# Designing a minibinder against archaeal ribosomal protein uL11

Prolines, glycines and exposed backbone make up much of this site on the archaeal large ribosomal subunit protein uL11, with lysines scattered among them. The chemical problem was to cover small nonpolar surfaces while leaving neighboring polar groups with partners or access to water. All structures and binding effects described here were computed, not measured.

Target sequence: MSEVTINGLIEGGKATGGPPFGPALGPLGVNINAIIAEINKKTEGFSGIKVPVKVIVDSATKSFKVEIGAPPTSALILKEIGVAAGAKAKDEVVGNITLEQVKKIAKSKEAKLYGKSIAERVNQVLGTCKSMGVNCENENPKAIIARIKSGEIKL

Starting binder, 64 residues: MTLKEKYEDIFKKVIEITPKYLSKEDRLEHRLYYFEYYAEQEFPDASYKERQEAIKLFKEYLNQ

The predicted pose of the binder on its target:
């Protein structure tokens, strides 16, 4: 089977017939509009977030598949709190995230973190927050992690 | 193993998959994003600080 794979980066729901997909797809003679529509359908839940998208084309049959990946945890955190970058200095705080936003991110990564409990995934997100200078519920994320482990905070 | 050695296969993979027709700025954005994407999949327990250092190494790798 002659498969051609195109890896692109698009804002969710906003793929077009231009780059990164249009120039690669044009020479293959595939239905570009159908592919773009499927990308936008599969990424509609990621408005405002760059999403990794893979388009796989069978060059002989002109059939296609669209696969989307989960954005990196750091990118999801930055988008949720509305800042461009994490801390560059020790002890710098660049923003705050709510526990509900942390849970939302952890749940979005569930398929990529197979076998991990929700508490472990939340703790990974909180660990990323701590190292990038993002407080959770206006506290150091380590304090939130400790309360989750003790059962004081129920997930 | 050095941090460069840990991530070098990912450096090479990301460069390989980047569409050549993208602008210089779009290529860099694509490469840095996909580096974090694959690094998280391969090394999910690596710290943000390690990731930022690895990104710095990747930028140096791209400029050689």
């Amino acid at each position: 089977m002659s498969e051609v794979t195109i890896n692109g980066l698009i804002e969710g729901g906003k793929a077009t017939g231009g780059p990164p997909f249009g120039p690669a797809l044009g020479p293959l003679g595939v239905n570009i509009n159908a592919i773009i529509a499927e990308i936008n359908k599969k990424t509609e839940g990621f408005s405002g977030i760059k999403v990794p998208v893979k388009v796989i084309v069978d060059s002989a049959t002109k059939s296609f598949k669209v696969e989307i990946g989960a954005p990196p945890t750091s990118a999801l955190i930055l988008k949720e709190i509305g800042v461009a970058a994490g801390a560059k200095a020790k002890d710098e705080v660049v923003g705050n995230i709510t526990l509900e936003q942390v849970k939302k991110i952890a749940k979005s990564k569930e398929a990529k973190l197979y076998g991990k409990s929700i508490a472990e995934r939340v703790n990974q997100v909180l660990g990323t927050c701590k190292s990038m200078g993002v407080n959770c519920e206006n506290e150091n994320p380590k304090a939130i992690i400790a309360r989750i482990k003790s059962g004081e905070i129920k997930l | 193993m050095t941090l460069k050695e840990k991530y070098e296969d990912i450096f090479k993979k990301v460069i390989e998959i980047t569409p050549k027709y993208l602008s210089k700025e779009d290529r860099l954005e694509h490469r840095l994003y996909y580096f974090e994407y694959y690094a998280e999949q391969e090394f999910p327990d690596a710290s943000y600080k390690e990731r930022q250092e690895a990104i710095k190494l990747f930028k140096e790798y791209l400029n050689q």

In the starting model, the binder's second helix lay across the target's strands and reached target Pro72 and Thr73. The preceding loop met target Pro20, Pro23 and Ala24, while the third helix reached target Ser131 and Met132. Each trial was made on the best design so far, called the incumbent, and compared with it.

1. S47H replaced a binder loop serine that had no lasting contact with the target. All told, the variant was predicted to bind about as strongly as the starting design, which remained the incumbent. The histidine found no steady partner either, which probably explained the indifference.

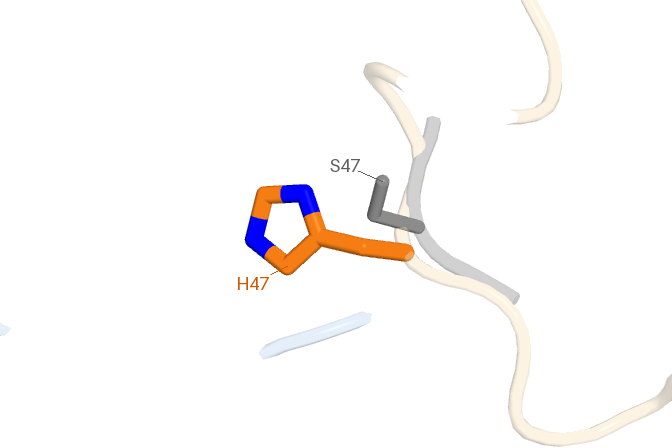
S47H, with the old binder laid onto the new pose, the old side chain gray and the new one orange; target residues, blue in close-ups, are too distant to appear here. Dashes in these pictures mark polar contacts in a single prediction; a bond that most other predictions lack is treated as absent in the text.

2. Y34N changed a helix 2 tyrosine that rested on target Asn7, Gly8 and Pro52 and hydrogen-bonded to the backbone of Gly8 and Val53. When it was modeled, the complex was destabilized, and the change was dropped. The asparagine touched and hydrogen-bonded to target Asn7 alone, and the pose shifted, moving binder Tyr21 off target Pro20. A short amide apparently could not span the surface that the phenol had covered.

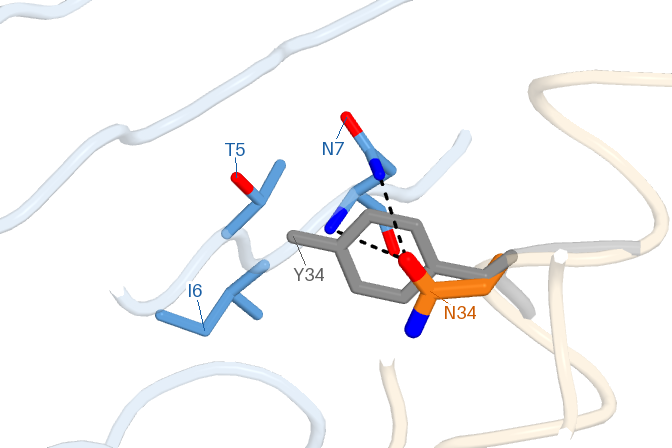
Y34N near target Thr5, Ile6 and Asn7, with the old binder laid onto the new pose.

3. Y21E altered a loop tyrosine that lay against target Pro20, Pro23 and Ala24 and hydrogen-bonded to the Pro20 backbone. The verdict was better predicted binding, and the variant became the incumbent. Glutamate kept all three packing partners without the hydrogen bond, while binder Pro19 gained contact with target Pro20, and binder Tyr48 with target Gly86. Removing the bulky ring may have let the binder settle more closely.

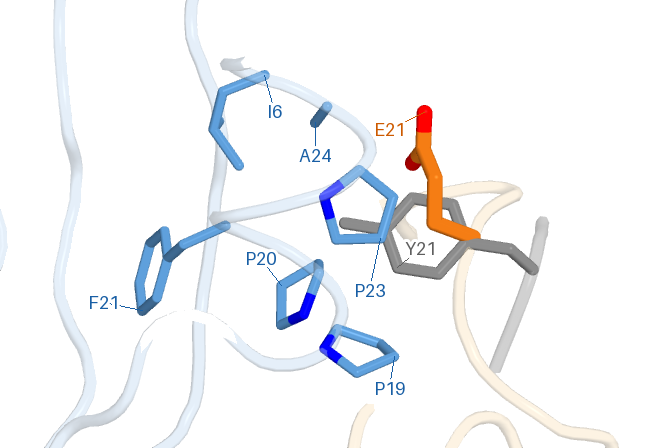
Y21E beside target Pro19, Pro20, Pro23 and Ala24.

4. S47H was tried on the new incumbent, where binder Ser47 grazed target Ser131. It rendered the binder neither more nor less potent in the prediction and was not kept. Histidine packed against Ser131, but hydrogen bonds from binder Asp45 to target Gln124 and from the binder Tyr48 backbone to target Ser131 disappeared. The gain and losses may have canceled.

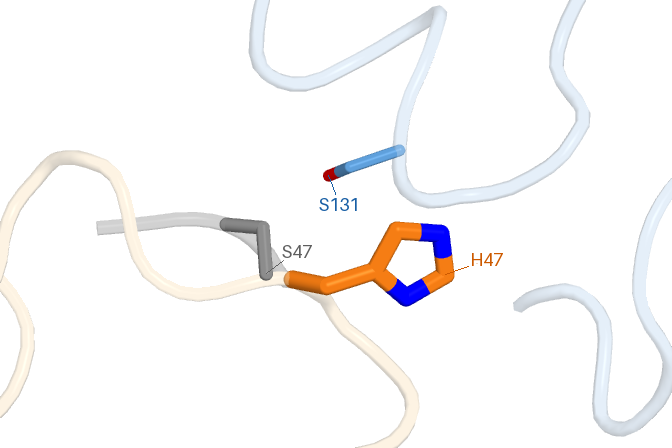
S47H beside target Ser131.

5. I17L exchanged a helix 1 isoleucine, which touched target Asn7, for its isomer. Overall, computed binding was much the same, and the incumbent stayed. Leucine only brushed Asn7, and binder His30 lost its hydrogen bond to that residue's backbone, among other losses. These contacts seemed to contribute little.

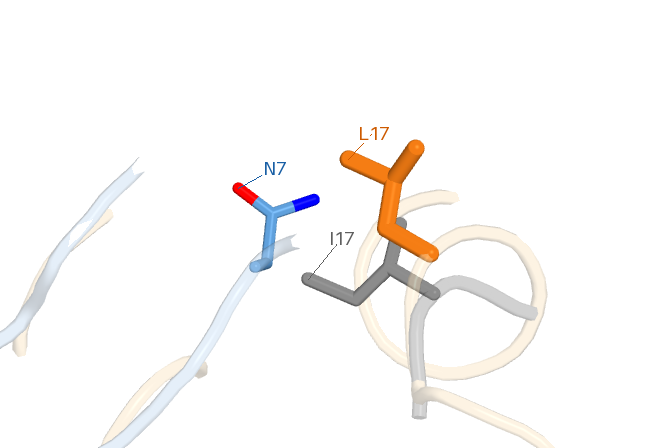
I17L beside target Asn7.

6. P19G+Y37F changed the binder loop proline that touched target Pro20 and a helix 2 tyrosine that lay on target Pro52 and Gly69. When the pair was modeled, the complex was greatly destabilized, and the incumbent stood. The variant could not be placed reliably, so its contacts were unknown. Glycine might have loosened the loop, or the tyrosine hydroxyl might have mattered, but the trial did not separate the two.

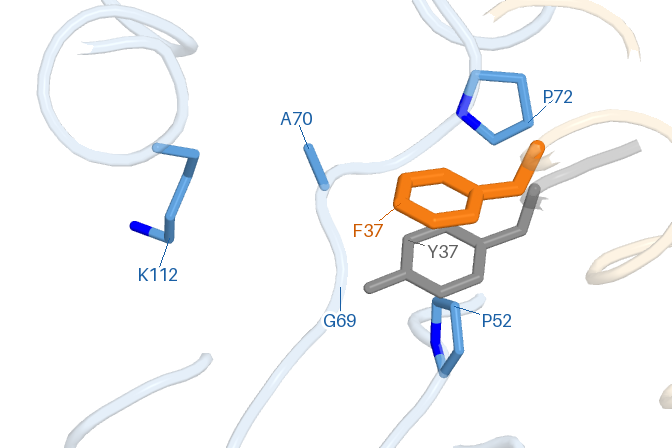
Y37F among target Pro52, Gly69, Ala70, Pro72 and Lys112.

7. K49L replaced a helix 3 lysine that skimmed target Ala87, Ala89 and Ser131. The upshot was a variant expected to bind better, which became the incumbent. Leucine settled against target Lys88, Ala89 and Lys90, although binder Asp45 lost its hydrogen bond to target Gln124. Lysines offer nonpolar stems as well as charged tips, and leucine probably used that surface without the repulsion of another positive charge.

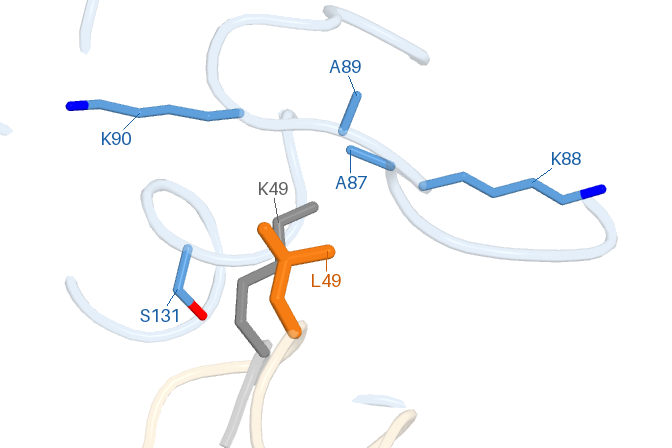
K49L beside target Ala87, Lys88, Ala89, Lys90 and Ser131.

8. E21Y+Y33F restored tyrosine where binder Glu21 touched target Pro20, Pro23 and Ala24, and removed the hydroxyl from binder Tyr33. That helix 2 residue contacted target Leu9, Lys50, Pro52 and Pro72 and hydrogen-bonded to the Lys50 backbone. The pair rendered the binder less potent in the model and was discarded. Phe33 kept the packing but lost the bond, while Tyr21 regained its earlier bond and binder Pro19 left target Pro20. Undoing Y21E could have explained the decline, so the hydroxyl's value remained uncertain.

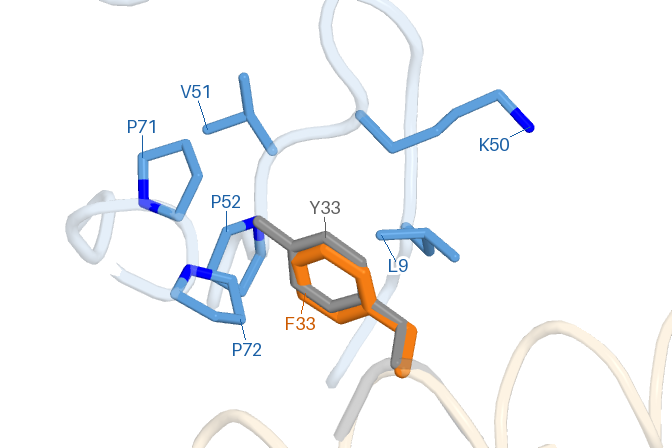
Y33F among target Leu9, Lys50, Pro52 and Pro72.

9. E40G+Q41E changed two neighbors in helix 2. Binder Glu40 had packed against target Pro72 and Thr73, hydrogen-bonded to the Thr73 side chain and backbone, and formed a salt bridge with Lys109; binder Gln41 had scarcely reached target Lys112. All told, the variant was predicted to bind far more weakly and was set aside. Neither new residue held a steady contact. Losing the carboxylate's network was a likely cause, though glycine's poor helix propensity or the new charge at 41 could have contributed.

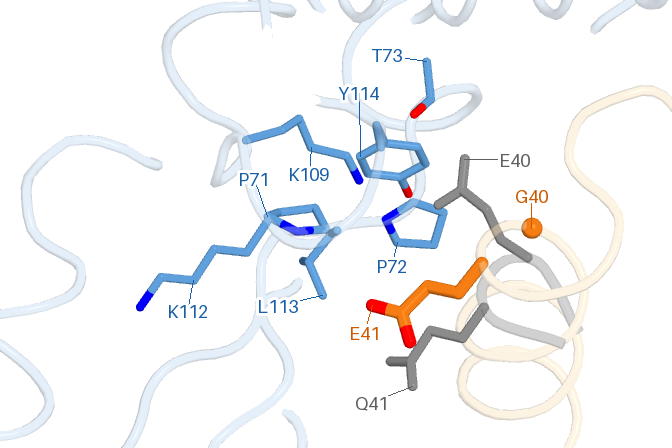
E40G+Q41E near target Pro72, Thr73, Lys109 and Lys112.

10. P19N replaced the binder loop proline, which in this incumbent touched target Asn7 and Pro20. The modeled complex was strongly destabilized, so proline stayed. Asparagine contacted target Pro20 and hydrogen-bonded to its backbone, but binder Glu21 and Leu22 both lost that residue, and Glu21 also left target Ala24. Proline's restricted backbone had probably held its neighbors in position.

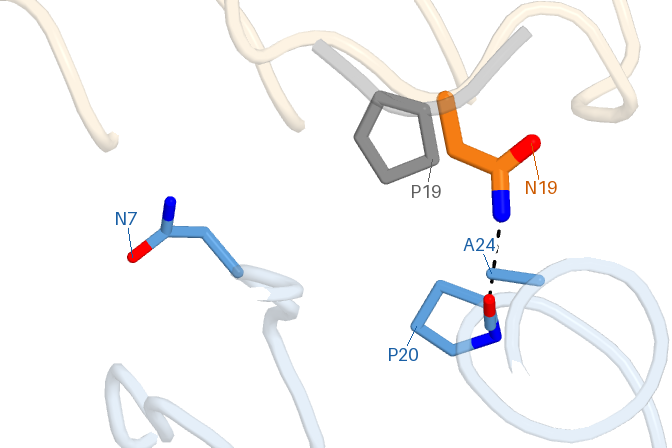
P19N beside target Asn7, Pro20 and Ala24.

11. E36A+E40Q removed two charges from helix 2, where both glutamates touched target Pro72 and Glu40 also bonded to target Thr73 and Lys109. The result was much worse predicted binding, and neither change was kept. The binder took a different pose, with Ala36 on target Leu9 and Gln40 against target Leu9 and Pro20, hydrogen-bonded to the Leu9 backbone. One or both carboxylates may have set the helix's position on the target.

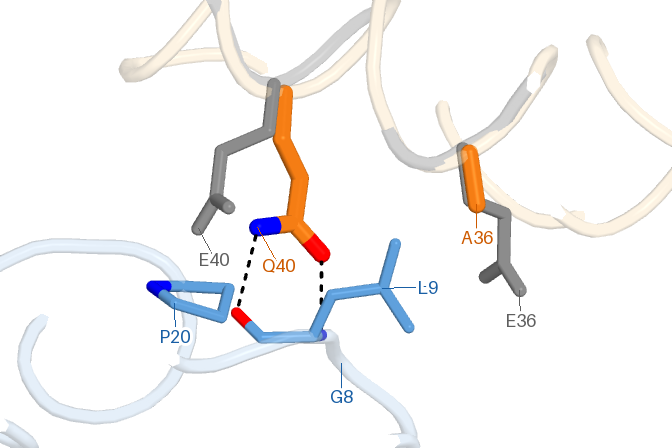
E36A+E40Q near target Gly8, Leu9 and Pro20, with the old binder laid onto the new pose.

12. L22N+E29R changed a loop leucine resting on target Pro20 and a helix 2 glutamate paired with target Lys50. Together they rendered the binder far less potent by computation, and the incumbent remained. No trustworthy pose emerged. Lost nonpolar contact and a positive charge facing Lys50 were both plausible causes, but neither was tested alone.

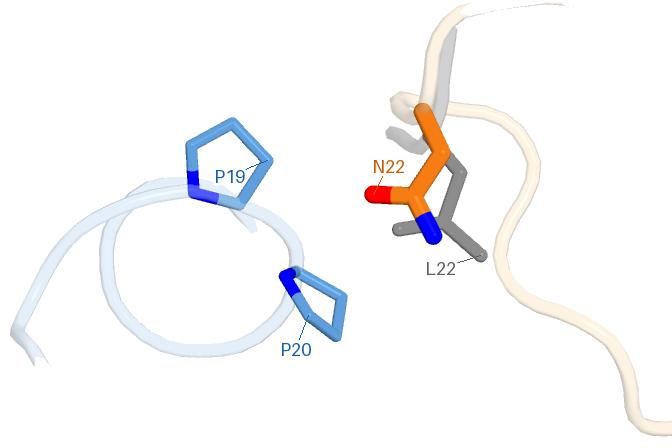
L22N near target Pro19 and Pro20, with the variant laid onto the earlier design's pose.

13. E36I put a branched hydrocarbon in place of a helix 2 glutamate that lay against target Pro72. On balance, the variant was expected to bind more weakly and was dropped. The pose changed, and isoleucine met target Leu9, as alanine had in trial 11. This suggested that Glu36 helped select the binder's orientation, something its modest packing contact did not readily explain.

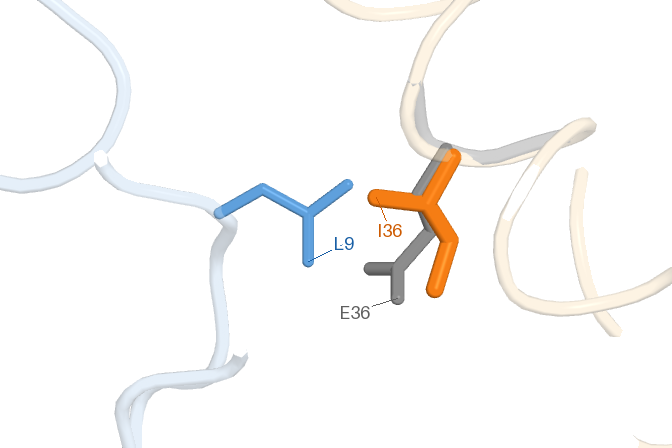
E36I beside target Leu9, with the old binder laid onto the new pose.

14. E21H replaced the loop glutamate lying on target Pro20, Pro23 and Ala24. When it was modeled, the complex was essentially unaffected, and glutamate was retained. Histidine kept Pro23 and Ala24 but not Pro20. Negative charge therefore seemed unnecessary here, and a polar residue smaller than tyrosine might have been enough.

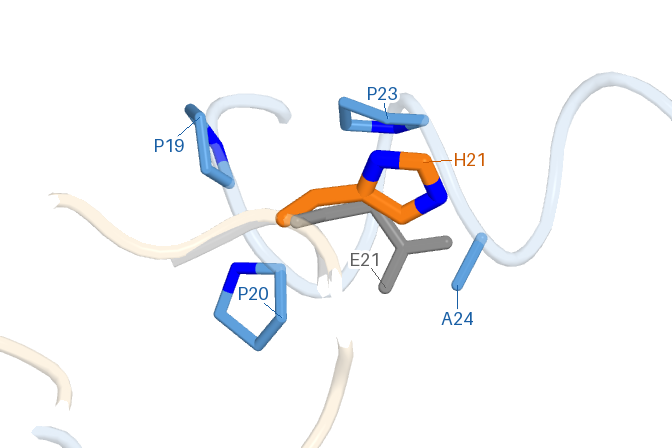
E21H beside target Pro19, Pro20, Pro23 and Ala24.

15. Y48W enlarged a helix 3 tyrosine that contacted target Ser74, Gly86, Ser131 and Met132. Its hydroxyl bonded to the Gly86 backbone, and its own backbone to Ser131. The finding was about the same predicted binding, so tyrosine stayed. Tryptophan preserved the packing and the Ser131 bond, while its side chain bonded to the backbone of target Ala87 instead. Either aromatic hydrogen-bond donor appeared to fit.

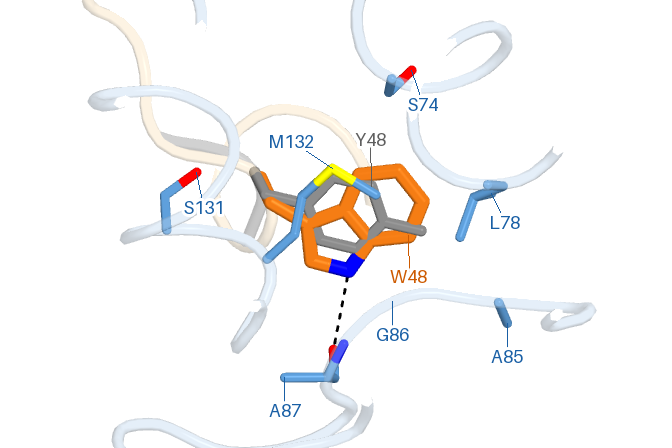
Y48W among target Ser74, Gly86, Ala87, Ser131 and Met132.

16. Y33V+F43Y changed the tyrosine spanning target Leu9, Lys50, Pro52 and Pro72, along with a loop phenylalanine that had no stable target contact. The pair left the binder far less potent in the prediction and was rejected. Valine lost Pro72 and the Lys50 backbone bond, and binder Tyr43 found no steady partner. Binder Tyr37 took over that bond, but binder Pro19 and Glu21 lost target Pro20. The missing ring at 33 was the likelier cause, though it was not isolated.

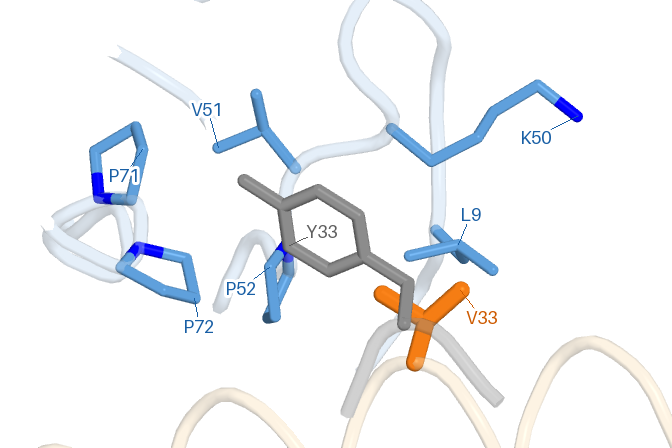
Y33V among target Leu9, Lys50, Pro52 and Pro72.

17. S47H+L49F changed the loop serine that grazed target Ser131 and the helix 3 leucine on target Lys88, Ala89 and Lys90. All told, the variant was predicted to bind more strongly and became the incumbent. Histidine packed against Ser131, and phenylalanine added target Ala87 to leucine's partners. Binder Glu40 gained packing and a hydrogen bond with target Tyr114, and binder Gln41 reached target Leu113. Since S47H alone had twice been neutral, the broader ring at 49 probably mattered, although the two changes may have cooperated.

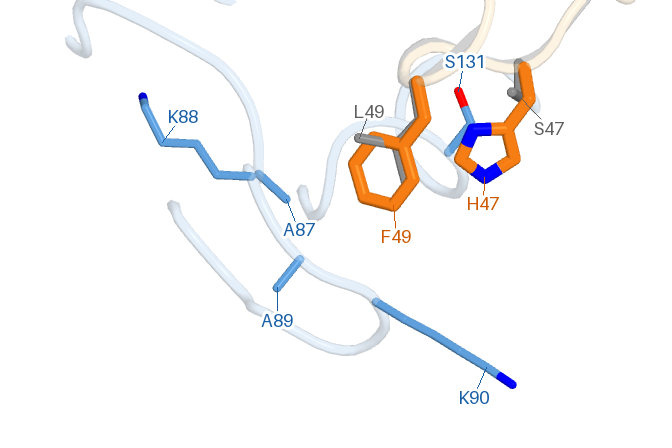
S47H+L49F beside target Ala87, Lys88, Ala89, Lys90 and Ser131.

18. I17T+Y48V shortened the helix 1 isoleucine on target Asn7 and the helix 3 tyrosine on target Ser74, Gly86, Ser131 and Met132. On modeling, the complex was destabilized, and the incumbent was kept. Threonine hardly reached Asn7, valine held only Ser131 and Met132, and binder Glu40 lost target Tyr114. Because a looser Asn7 contact had been tolerated in trial 5, the lost ring was the more likely cause, though both changes could have contributed.

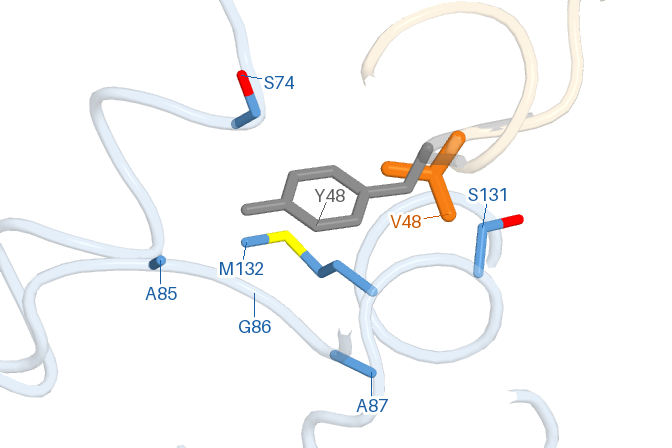
Y48V among target Ser74, Gly86, Ser131 and Met132.

The best design came from trial 17. It carried Y21E+S47H+K49F relative to the start and was predicted to bind far better, with a confidently modeled interface.

Final binder sequence: MTLKEKYEDIFKKVIEITPKELSKEDRLEHRLYYFEYYAEQEFPDAHYFERQEAIKLFKEYLNQ

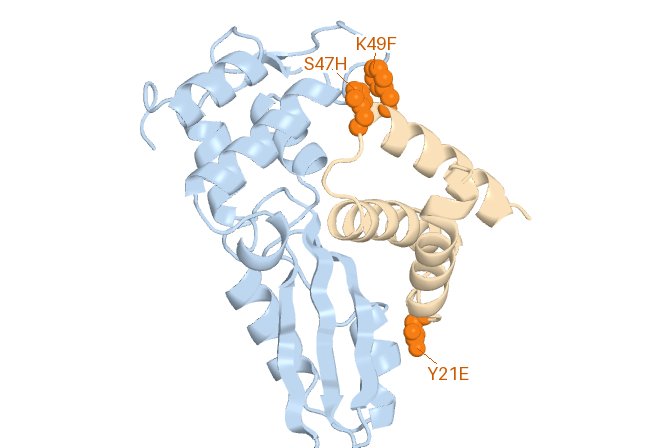
The whole final complex, with the target pale blue, the binder pale orange and the side chains of Y21E+S47H+K49F as orange spheres.

The predictions favored an interface carried by binder helix 2. Tyr33 and Tyr34 laid rings around target Pro52 and offered hydroxyls to exposed target backbone, with binder Tyr37 packed alongside. Glutamate suited binder position 36, beside target Pro72, and position 40, facing target Thr73, Lys109 and Tyr114, while binder Glu29 paired with target Lys50. The evidence for positions 29, 33, 37 and 40 came only from contacts and paired changes.

On one flank, the models favored binder Pro19 and a modestly sized polar residue at 21, either glutamate or histidine, with Leu22 covering the target's prolines. On the other, they favored an aromatic hydrogen-bond donor at binder position 48 and a nonpolar side chain at 49 against the target's lysine-bearing loop, at best phenylalanine accompanied by His47. They argued against shrinking the interface aromatics, replacing the loop proline, removing or reversing the interface charges of helix 2, and leaving lysine at 49.